Scientist: A binder has to cover greasy side chains while making up for any hydrogen bonds to water that it displaces. This site on a phage protein from Solobacterium presents both problems, with a partly hydrophobic helix beside a strand and loops bearing polar groups. Our binder is an antibody Fv, numbered sequentially along each chain.

The target is: MHERRKGMVQVKVTQDYFDRERDKLMNVDDQFECSQERAELLTMFGVVKIVREDEEIIEETEVTAEE

The starting design is: VH: QVQLQQPGAELVKPGASVKLSCKASGYTFTNYHMHWVKQRPGRGLEWIGRINPSNGDTKYNEKFKSKATLTVDKPSSTAYMQLSSLTSEDSAVYYCARGFGSNPNLIAYWGQGTTVTVSS VL: QAVVTQESALTTSPGETVTLTCRSSTGAITESTLVNWVQEKPDHLFTGLIGGTFIQFPGVPARFSGSLIGNKAALTITGAQTEDEAIYFCALSEGEVSVFGGGTKLTVL

Colleague: The structures and binding changes are all computed by a model, not measured. Each design modifies the parent sequence, meaning the best so far, and replaces it only if predicted to bind better.

Scientist: Light-chain G52 in CDR-L2 just grazes target F45. What is the expected binding outcome of G52M?

Colleague: Probably greatly diminished binding, with no reliable bound arrangement. Glycine has no side chain, so I infer that there is too little room here for methionine.

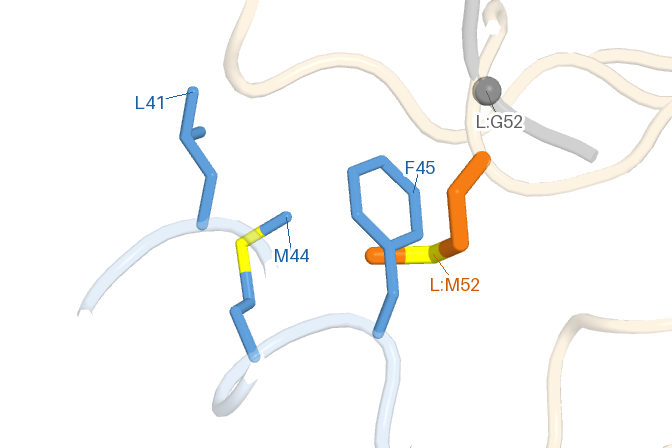
Light-chain G52M is overlaid on the parent pose near target L41, M44 and F45, with the old residue gray, the new orange and the target blue. These views use one predicted model apiece and draw its polar contacts as dashes; the discussion ignores those that don't recur across predictions.

Scientist: Heavy-chain Y32 in CDR-H1 hydrogen-bonds to target Q15, and heavy-chain S102 in CDR-H3 pairs backbones with target G46. Light-chain F54 in CDR-L2 lies against target R38, L41, L42 and F45. Should I expect heavy-chain Y32S/S102L with light-chain F54M to boost binding?

Colleague: No, expect a steep decline. The model cannot place the antibody with confidence. Losing the aromatic ring against the helix may contribute, but the three effects cannot be separated.

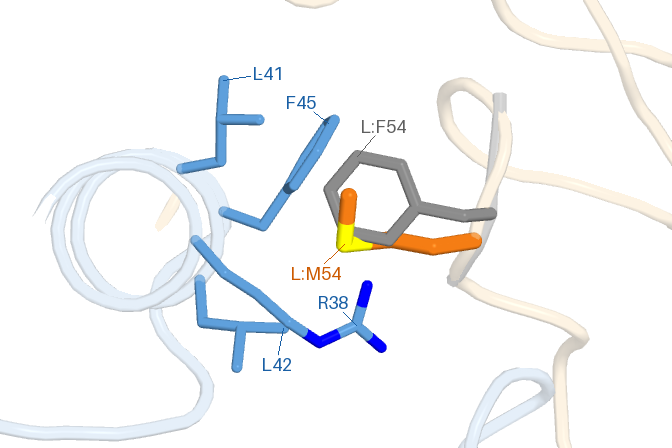
Light-chain F54M is shown with target R38, L41, L42 and F45.

Scientist: Suppose I say that light-chain F54V, changing only that helix contact, would impair recognition. True?

Colleague: True, recognition is predicted to suffer. Valine still reaches target L41 and F45 but loses R38 and L42. It is hydrophobic, yet apparently too short to span the surface that phenylalanine covers.

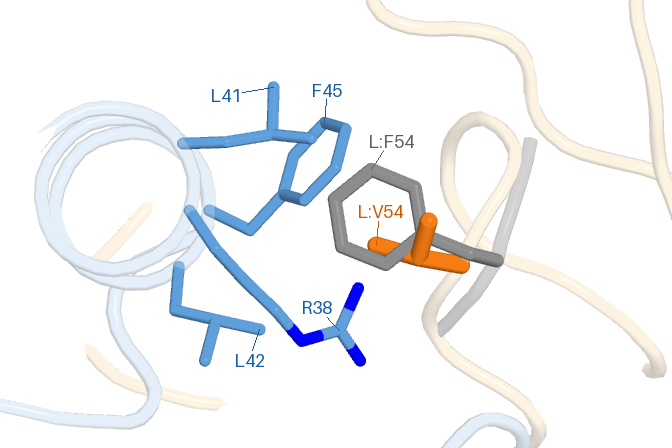
Light-chain F54V is shown with target R38, L41, L42 and F45.

Scientist: Heavy-chain P104 in CDR-H3 has no consistent target contact. In which direction does P104S push binding?

Colleague: Nowhere much; predicted binding stays put, so proline remains. Serine hydrogen-bonds to the target F45 backbone, while light-chain L34 and F54 gain contact with target M44 and E21, respectively. However, heavy-chain G101 loses its bond to target Q15, and heavy-chain N103 releases target M44 and F45. The gains and losses plausibly cancel.

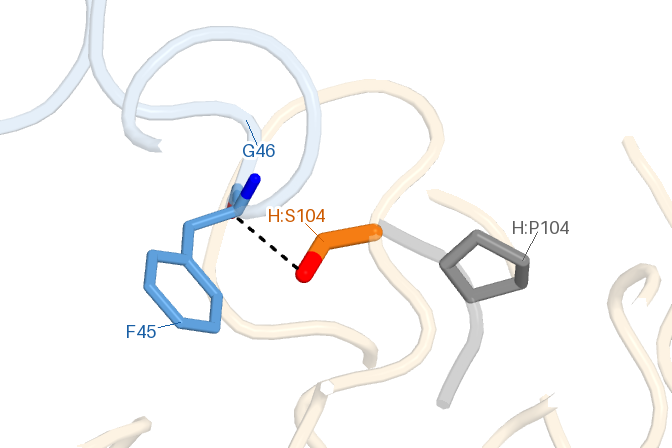
Heavy-chain P104S is shown with target F45 and G46.

Scientist: In the parent sequence, heavy-chain N103 bonds to the target M44 backbone and rests on F45. Heavy-chain S102 holds target G46, and light-chain F54 covers the helix. Does heavy-chain S102G/N103Y with light-chain F54Y leave affinity intact?

Colleague: No, predicted affinity drops sharply, and no dependable complex emerges. Glycine might loosen the loop and the tyrosines might crowd the interface, but I cannot single out a cause.

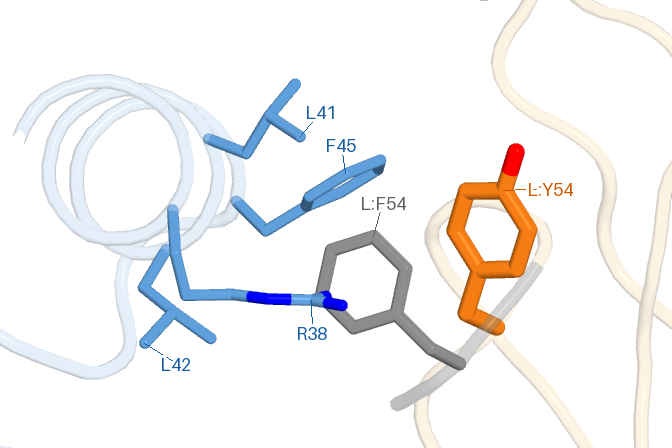
Light-chain F54Y is overlaid on the parent pose near target R38, L41, L42 and F45.

Scientist: Heavy-chain L106 in CDR-H3 sits against target F45. What outcome is expected for L106E?

Colleague: Much weaker predicted binding, with the antibody's placement unresolved. Burying a carboxylate beside a phenyl ring probably strips away its water without supplying a compensating partner.

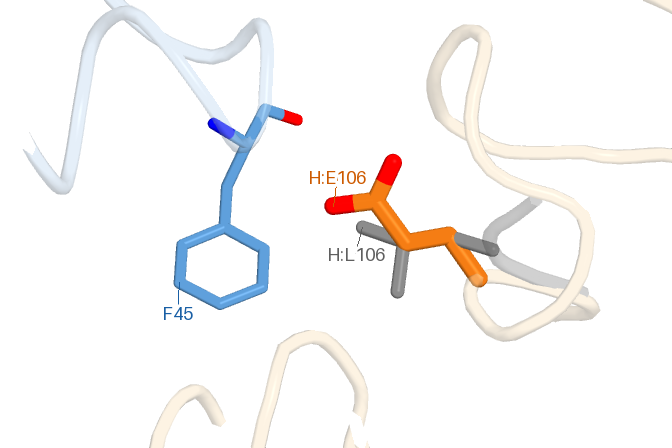
Heavy-chain L106E is overlaid on the parent pose beside target F45.

Scientist: Light-chain Q56 in CDR-L2 touches target F18, pairs backbones with it, and hydrogen-bonds to target R20. Should I expect Q56H to boost binding?

Colleague: No, expect essentially no change, so glutamine stays. Histidine preserves both F18 interactions and leans against R20 instead of bonding to it, which appears to be an even trade here.

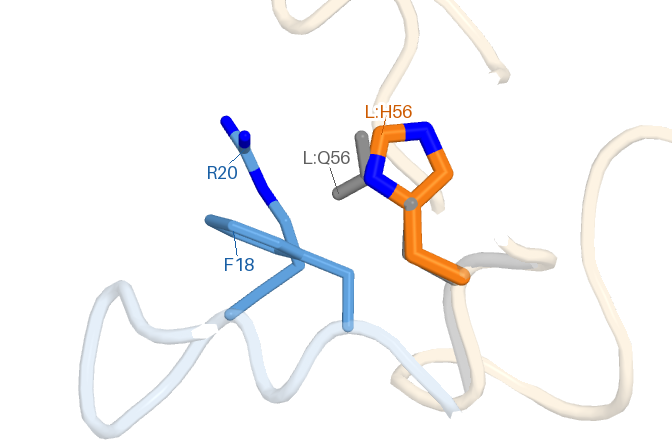
Light-chain Q56H is shown with target F18 and R20.

Scientist: Heavy-chain F100 in CDR-H3 contacts target Q15, Y17 and V47. F100Y would impair recognition: true?

Colleague: True, the model predicts impairment. Tyrosine keeps Q15 and V47, loses Y17 and bonds to the target D16 backbone. The light-chain F64 backbone also gains a bond to target R20. Perhaps accommodating the hydroxyl costs more than these bonds repay.

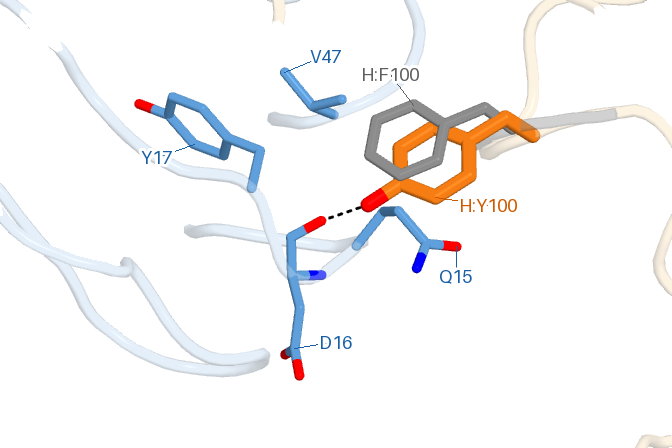
Heavy-chain F100Y is shown with target Q15, D16, Y17 and V47.

Scientist: Back to heavy-chain Y32 and its hydrogen bond to target Q15. Which way does Y32T push binding?

Colleague: Predicted binding hardly moves, and the parent sequence stands. Threonine makes no lasting target contact, and heavy-chain L106 slips off target F45, while light-chain S65 meets target R20. The tyrosine's bond seems dispensable.

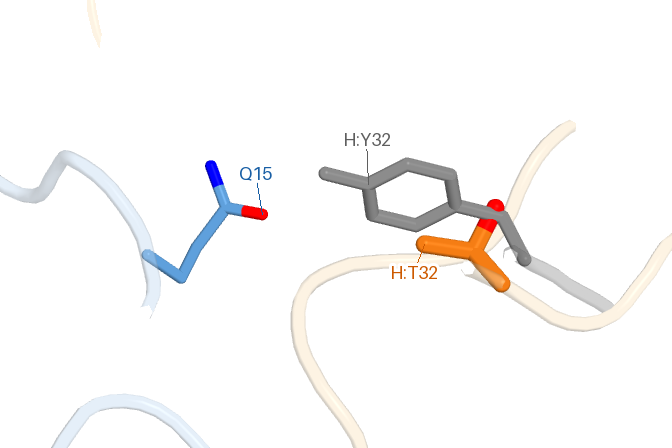
Heavy-chain Y32T is shown with target Q15.

Scientist: In CDR-L1, light-chain S32 contacts target M44, and light-chain T33 brushes target F45, the partner of heavy-chain L106. Does affinity survive light-chain S32D/T33L with heavy-chain L106T intact?

Colleague: No, computed affinity drops, and the contacts are too uncertain to describe. Added charge near the helix or poorer coverage of F45 could be responsible, though neither is isolated.

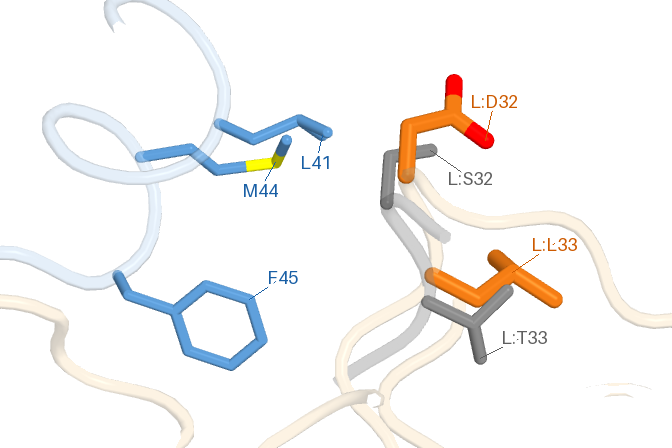
Light-chain S32D/T33L is shown with target L41, M44 and F45.

Scientist: What is the expected outcome of heavy-chain S102N, at the residue pairing backbones with target G46?

Colleague: Probably diminished binding, and the model settles on no clear geometry. Asparagine could in principle make the same backbone bond, so that contact does not explain the decline.

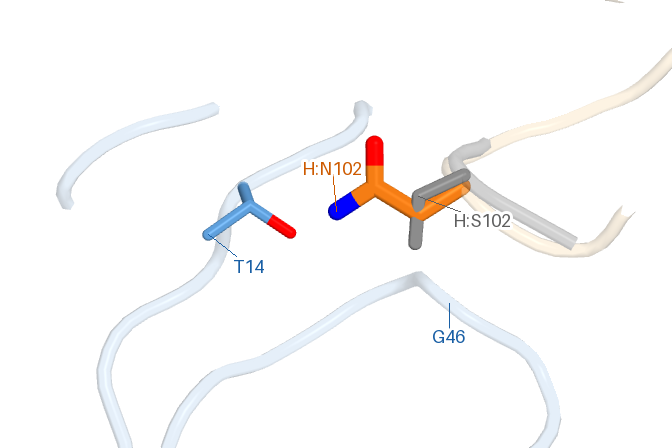
Heavy-chain S102N is shown with target T14 and G46.

Scientist: Should I expect a boost from heavy-chain S102P, at that same G46 contact?

Colleague: No, expect a decline, again without a trustworthy complex. Proline restricts the backbone and lacks an amide hydrogen. Together with asparagine, it suggests that the loop's shape is sensitive to this residue.

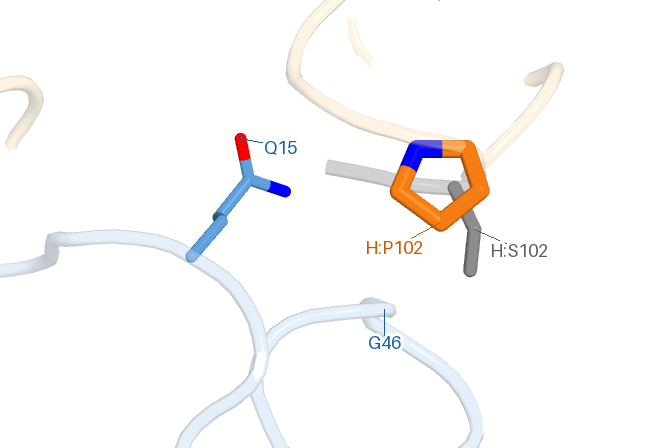
Heavy-chain S102P is shown with target Q15 and G46.

Scientist: Light-chain L34 in CDR-L1 presses against target F45. Is it true that L34I would impair recognition?

Colleague: Not true; recognition is predicted to improve, and L34I enters the parent sequence. Isoleucine touches the same F45, so the contacts offer no explanation. Branching nearer the backbone may fit the ring better.

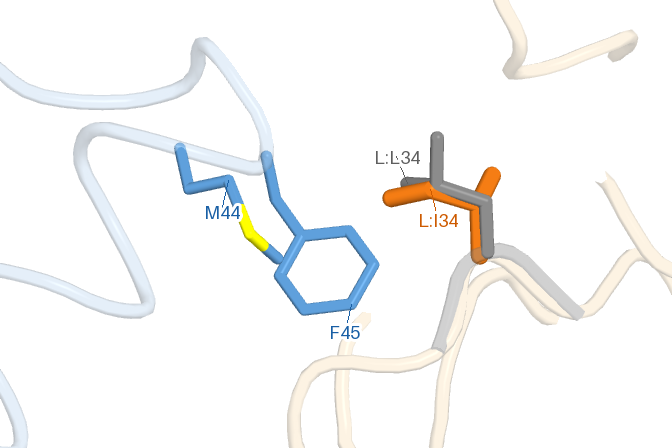
Light-chain L34I is shown with target M44 and F45.

Scientist: Heavy-chain N105 in CDR-H3 has no persistent contact with the target. In which direction does N105I push binding?

Colleague: Upward, by prediction, so it is carried forward too. Isoleucine also lacks a regular target partner. Elsewhere, light-chain F54 pairs backbones with target R20 and light-chain Q56 settles against that arginine, while light-chain P58 leaves target L25. The benefit may be indirect, through loop shape or how the antibody sits.

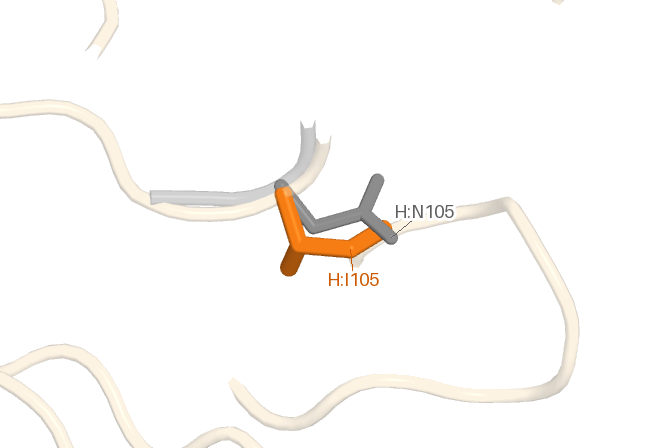
Heavy-chain N105I is shown with no target residue close enough to draw.

Scientist: Heavy-chain F100 contacts target Q15, Y17 and V47, heavy-chain S102 bonds to target G46, and heavy-chain P104 has no stable partner. Does F100L/S102V/P104S leave affinity as it is?

Colleague: No, predicted affinity actually increases, and all three join the parent sequence. Leucine retains target Q15 and V47, valine only skims T43 and G46, and serine bonds to the F45 backbone. Heavy-chain I105 now pairs backbones with target M44, light-chain I34 touches that methionine, and light-chain S32 bonds to target E37. Meanwhile, heavy-chain Y32 and G101 lose their bonds to target Q15, and heavy-chain N103 loses its bond to target M44.

I infer that CDR-H3 resettles around the end of the helix. No single substitution earns the credit, and P104S alone is neutral in the starting sequence.

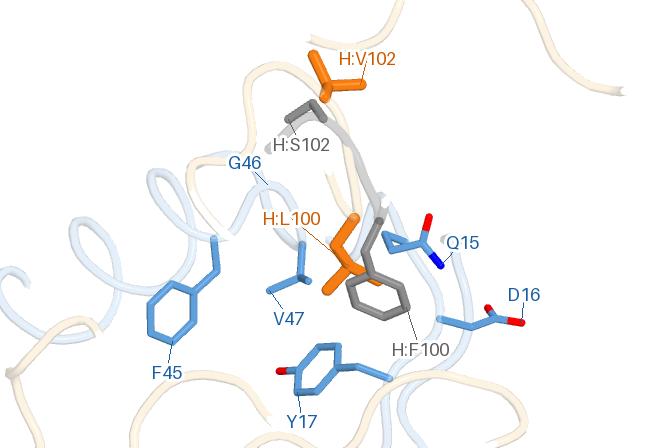
Heavy-chain F100L/S102V is shown with target Q15, D16, Y17, F45, G46 and V47.

Scientist: Light-chain Q56 still pairs backbones with target F18 and bonds to R20. What is the expected outcome of Q56H in this parent sequence?

Colleague: Probably diminished binding. Modelled histidine keeps both bonds and nestles against both residues, but light-chain P58 loses target D16 and light-chain S65 loses target R20. The previously neutral substitution may be harder to accommodate in the rearranged interface.

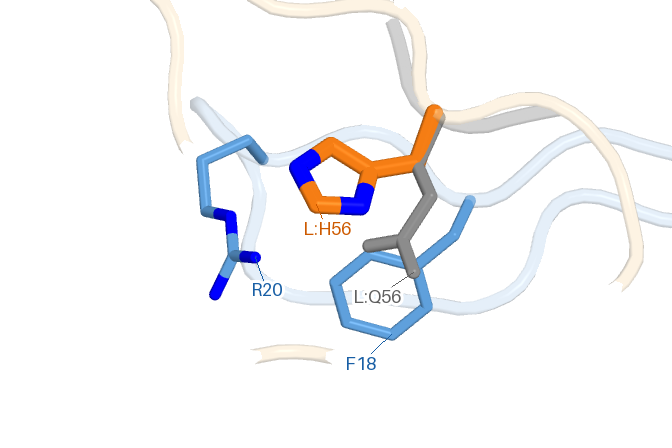
Light-chain Q56H is shown beside target F18 and R20.

Scientist: Heavy-chain S104 now bonds to the target F45 backbone. S104K would impair recognition: true?

Colleague: True, and the predicted loss is large. Lysine lies along target M44, F45 and G46 without that bond. Heavy-chain I105 loses its bond to target M44, and light-chain S32 and F54 lose target E37 and F45, respectively. Light-chain I55 gains target L42 and V47, and light-chain Q56 adds packing with target R20. Since proline is tolerated earlier without serine's bond, lysine's length or charge probably matters too.

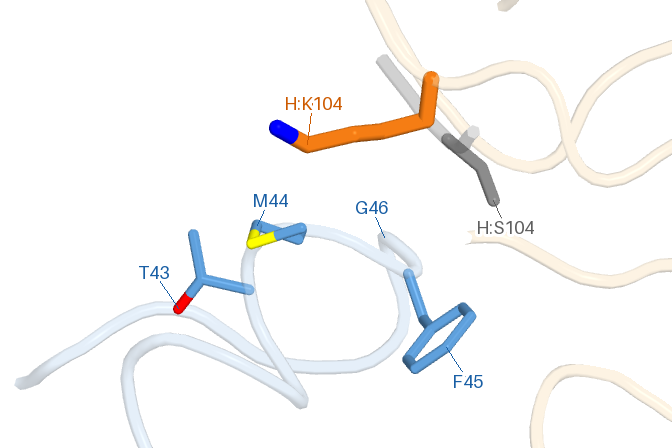
Heavy-chain S104K is shown with target T43, M44, F45 and G46.

Scientist: Heavy-chain S104 and L106 both engage target F45, while light-chain I55 in CDR-L2 touches target Y17 and F45. Does heavy-chain S104Y/L106W with light-chain I55M leave affinity intact?

Colleague: No, modelled affinity falls steeply, with no convincing bound structure. Two large rings may overcrowd the space around F45, although methionine could also contribute.

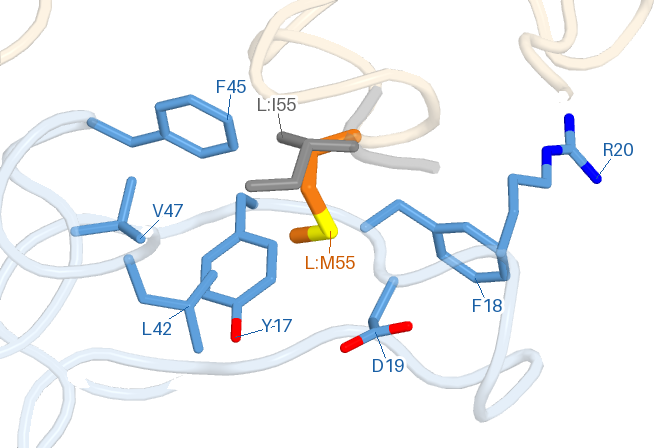
Light-chain I55M is overlaid on the parent pose near target Y17, F18, D19, R20, L42, F45 and V47.

Scientist: Which design comes out best overall?

Colleague: The one carrying heavy-chain F100L/S102V/P104S/N105I and light-chain L34I. It is predicted to bind far better than the start, with a confidently modelled interface.

Its sequence is: VH: QVQLQQPGAELVKPGASVKLSCKASGYTFTNYHMHWVKQRPGRGLEWIGRINPSNGDTKYNEKFKSKATLTVDKPSSTAYMQLSSLTSEDSAVYYCARGLGVNSILIAYWGQGTTVTVSS VL: QAVVTQESALTTSPGETVTLTCRSSTGAITESTIVNWVQEKPDHLFTGLIGGTFIQFPGVPARFSGSLIGNKAALTITGAQTEDEAIYFCALSEGEVSVFGGGTKLTVL

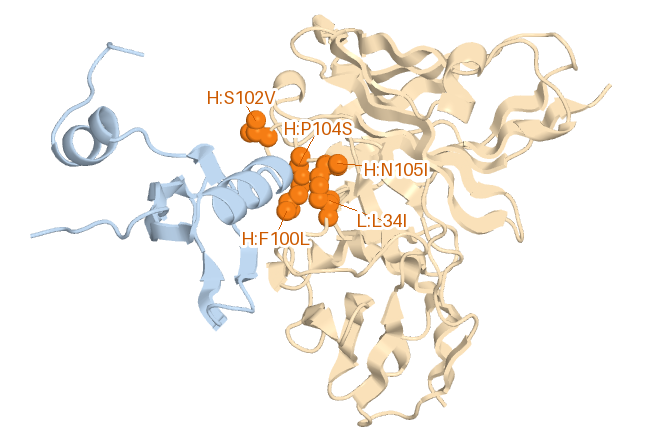
The final complex shows the target in pale blue and the binder in pale orange, with side chains that differ from the start as orange spheres.

Scientist: So what does this target want from a binder?

Colleague: The predictions favor a close hydrophobic fit around target F45, supplied by light-chain I34, F54 and I55 and heavy-chain L106. Light-chain position 54 does better with phenylalanine spanning the helix than with valine, and position 34 prefers isoleucine to leucine.

In the heavy-chain loop, they favor hydrophobic I105 and the combination of L100, V102 and small, polar S104. Heavy-chain L100 covers target Q15 and V47, while heavy-chain S104 and I105 bond to the target backbone at F45 and M44. Along the target's strand and adjoining loop, light-chain Q56 and F54 pair backbones with target F18 and R20. That arginine is also held by the glutamine and by light-chain framework residues A62, F64 and S65.

The predictions argue against a long side chain at light-chain 52 and, in the final interface, histidine at light-chain 56. At heavy-chain positions, they disfavor glutamate at 106, lysine at 104, tyrosine at 100, and asparagine or proline at 102. Above all, they favor keeping the surroundings of target F45 uncharged and uncrowded, with hydrogen bonds to the backbone beside it.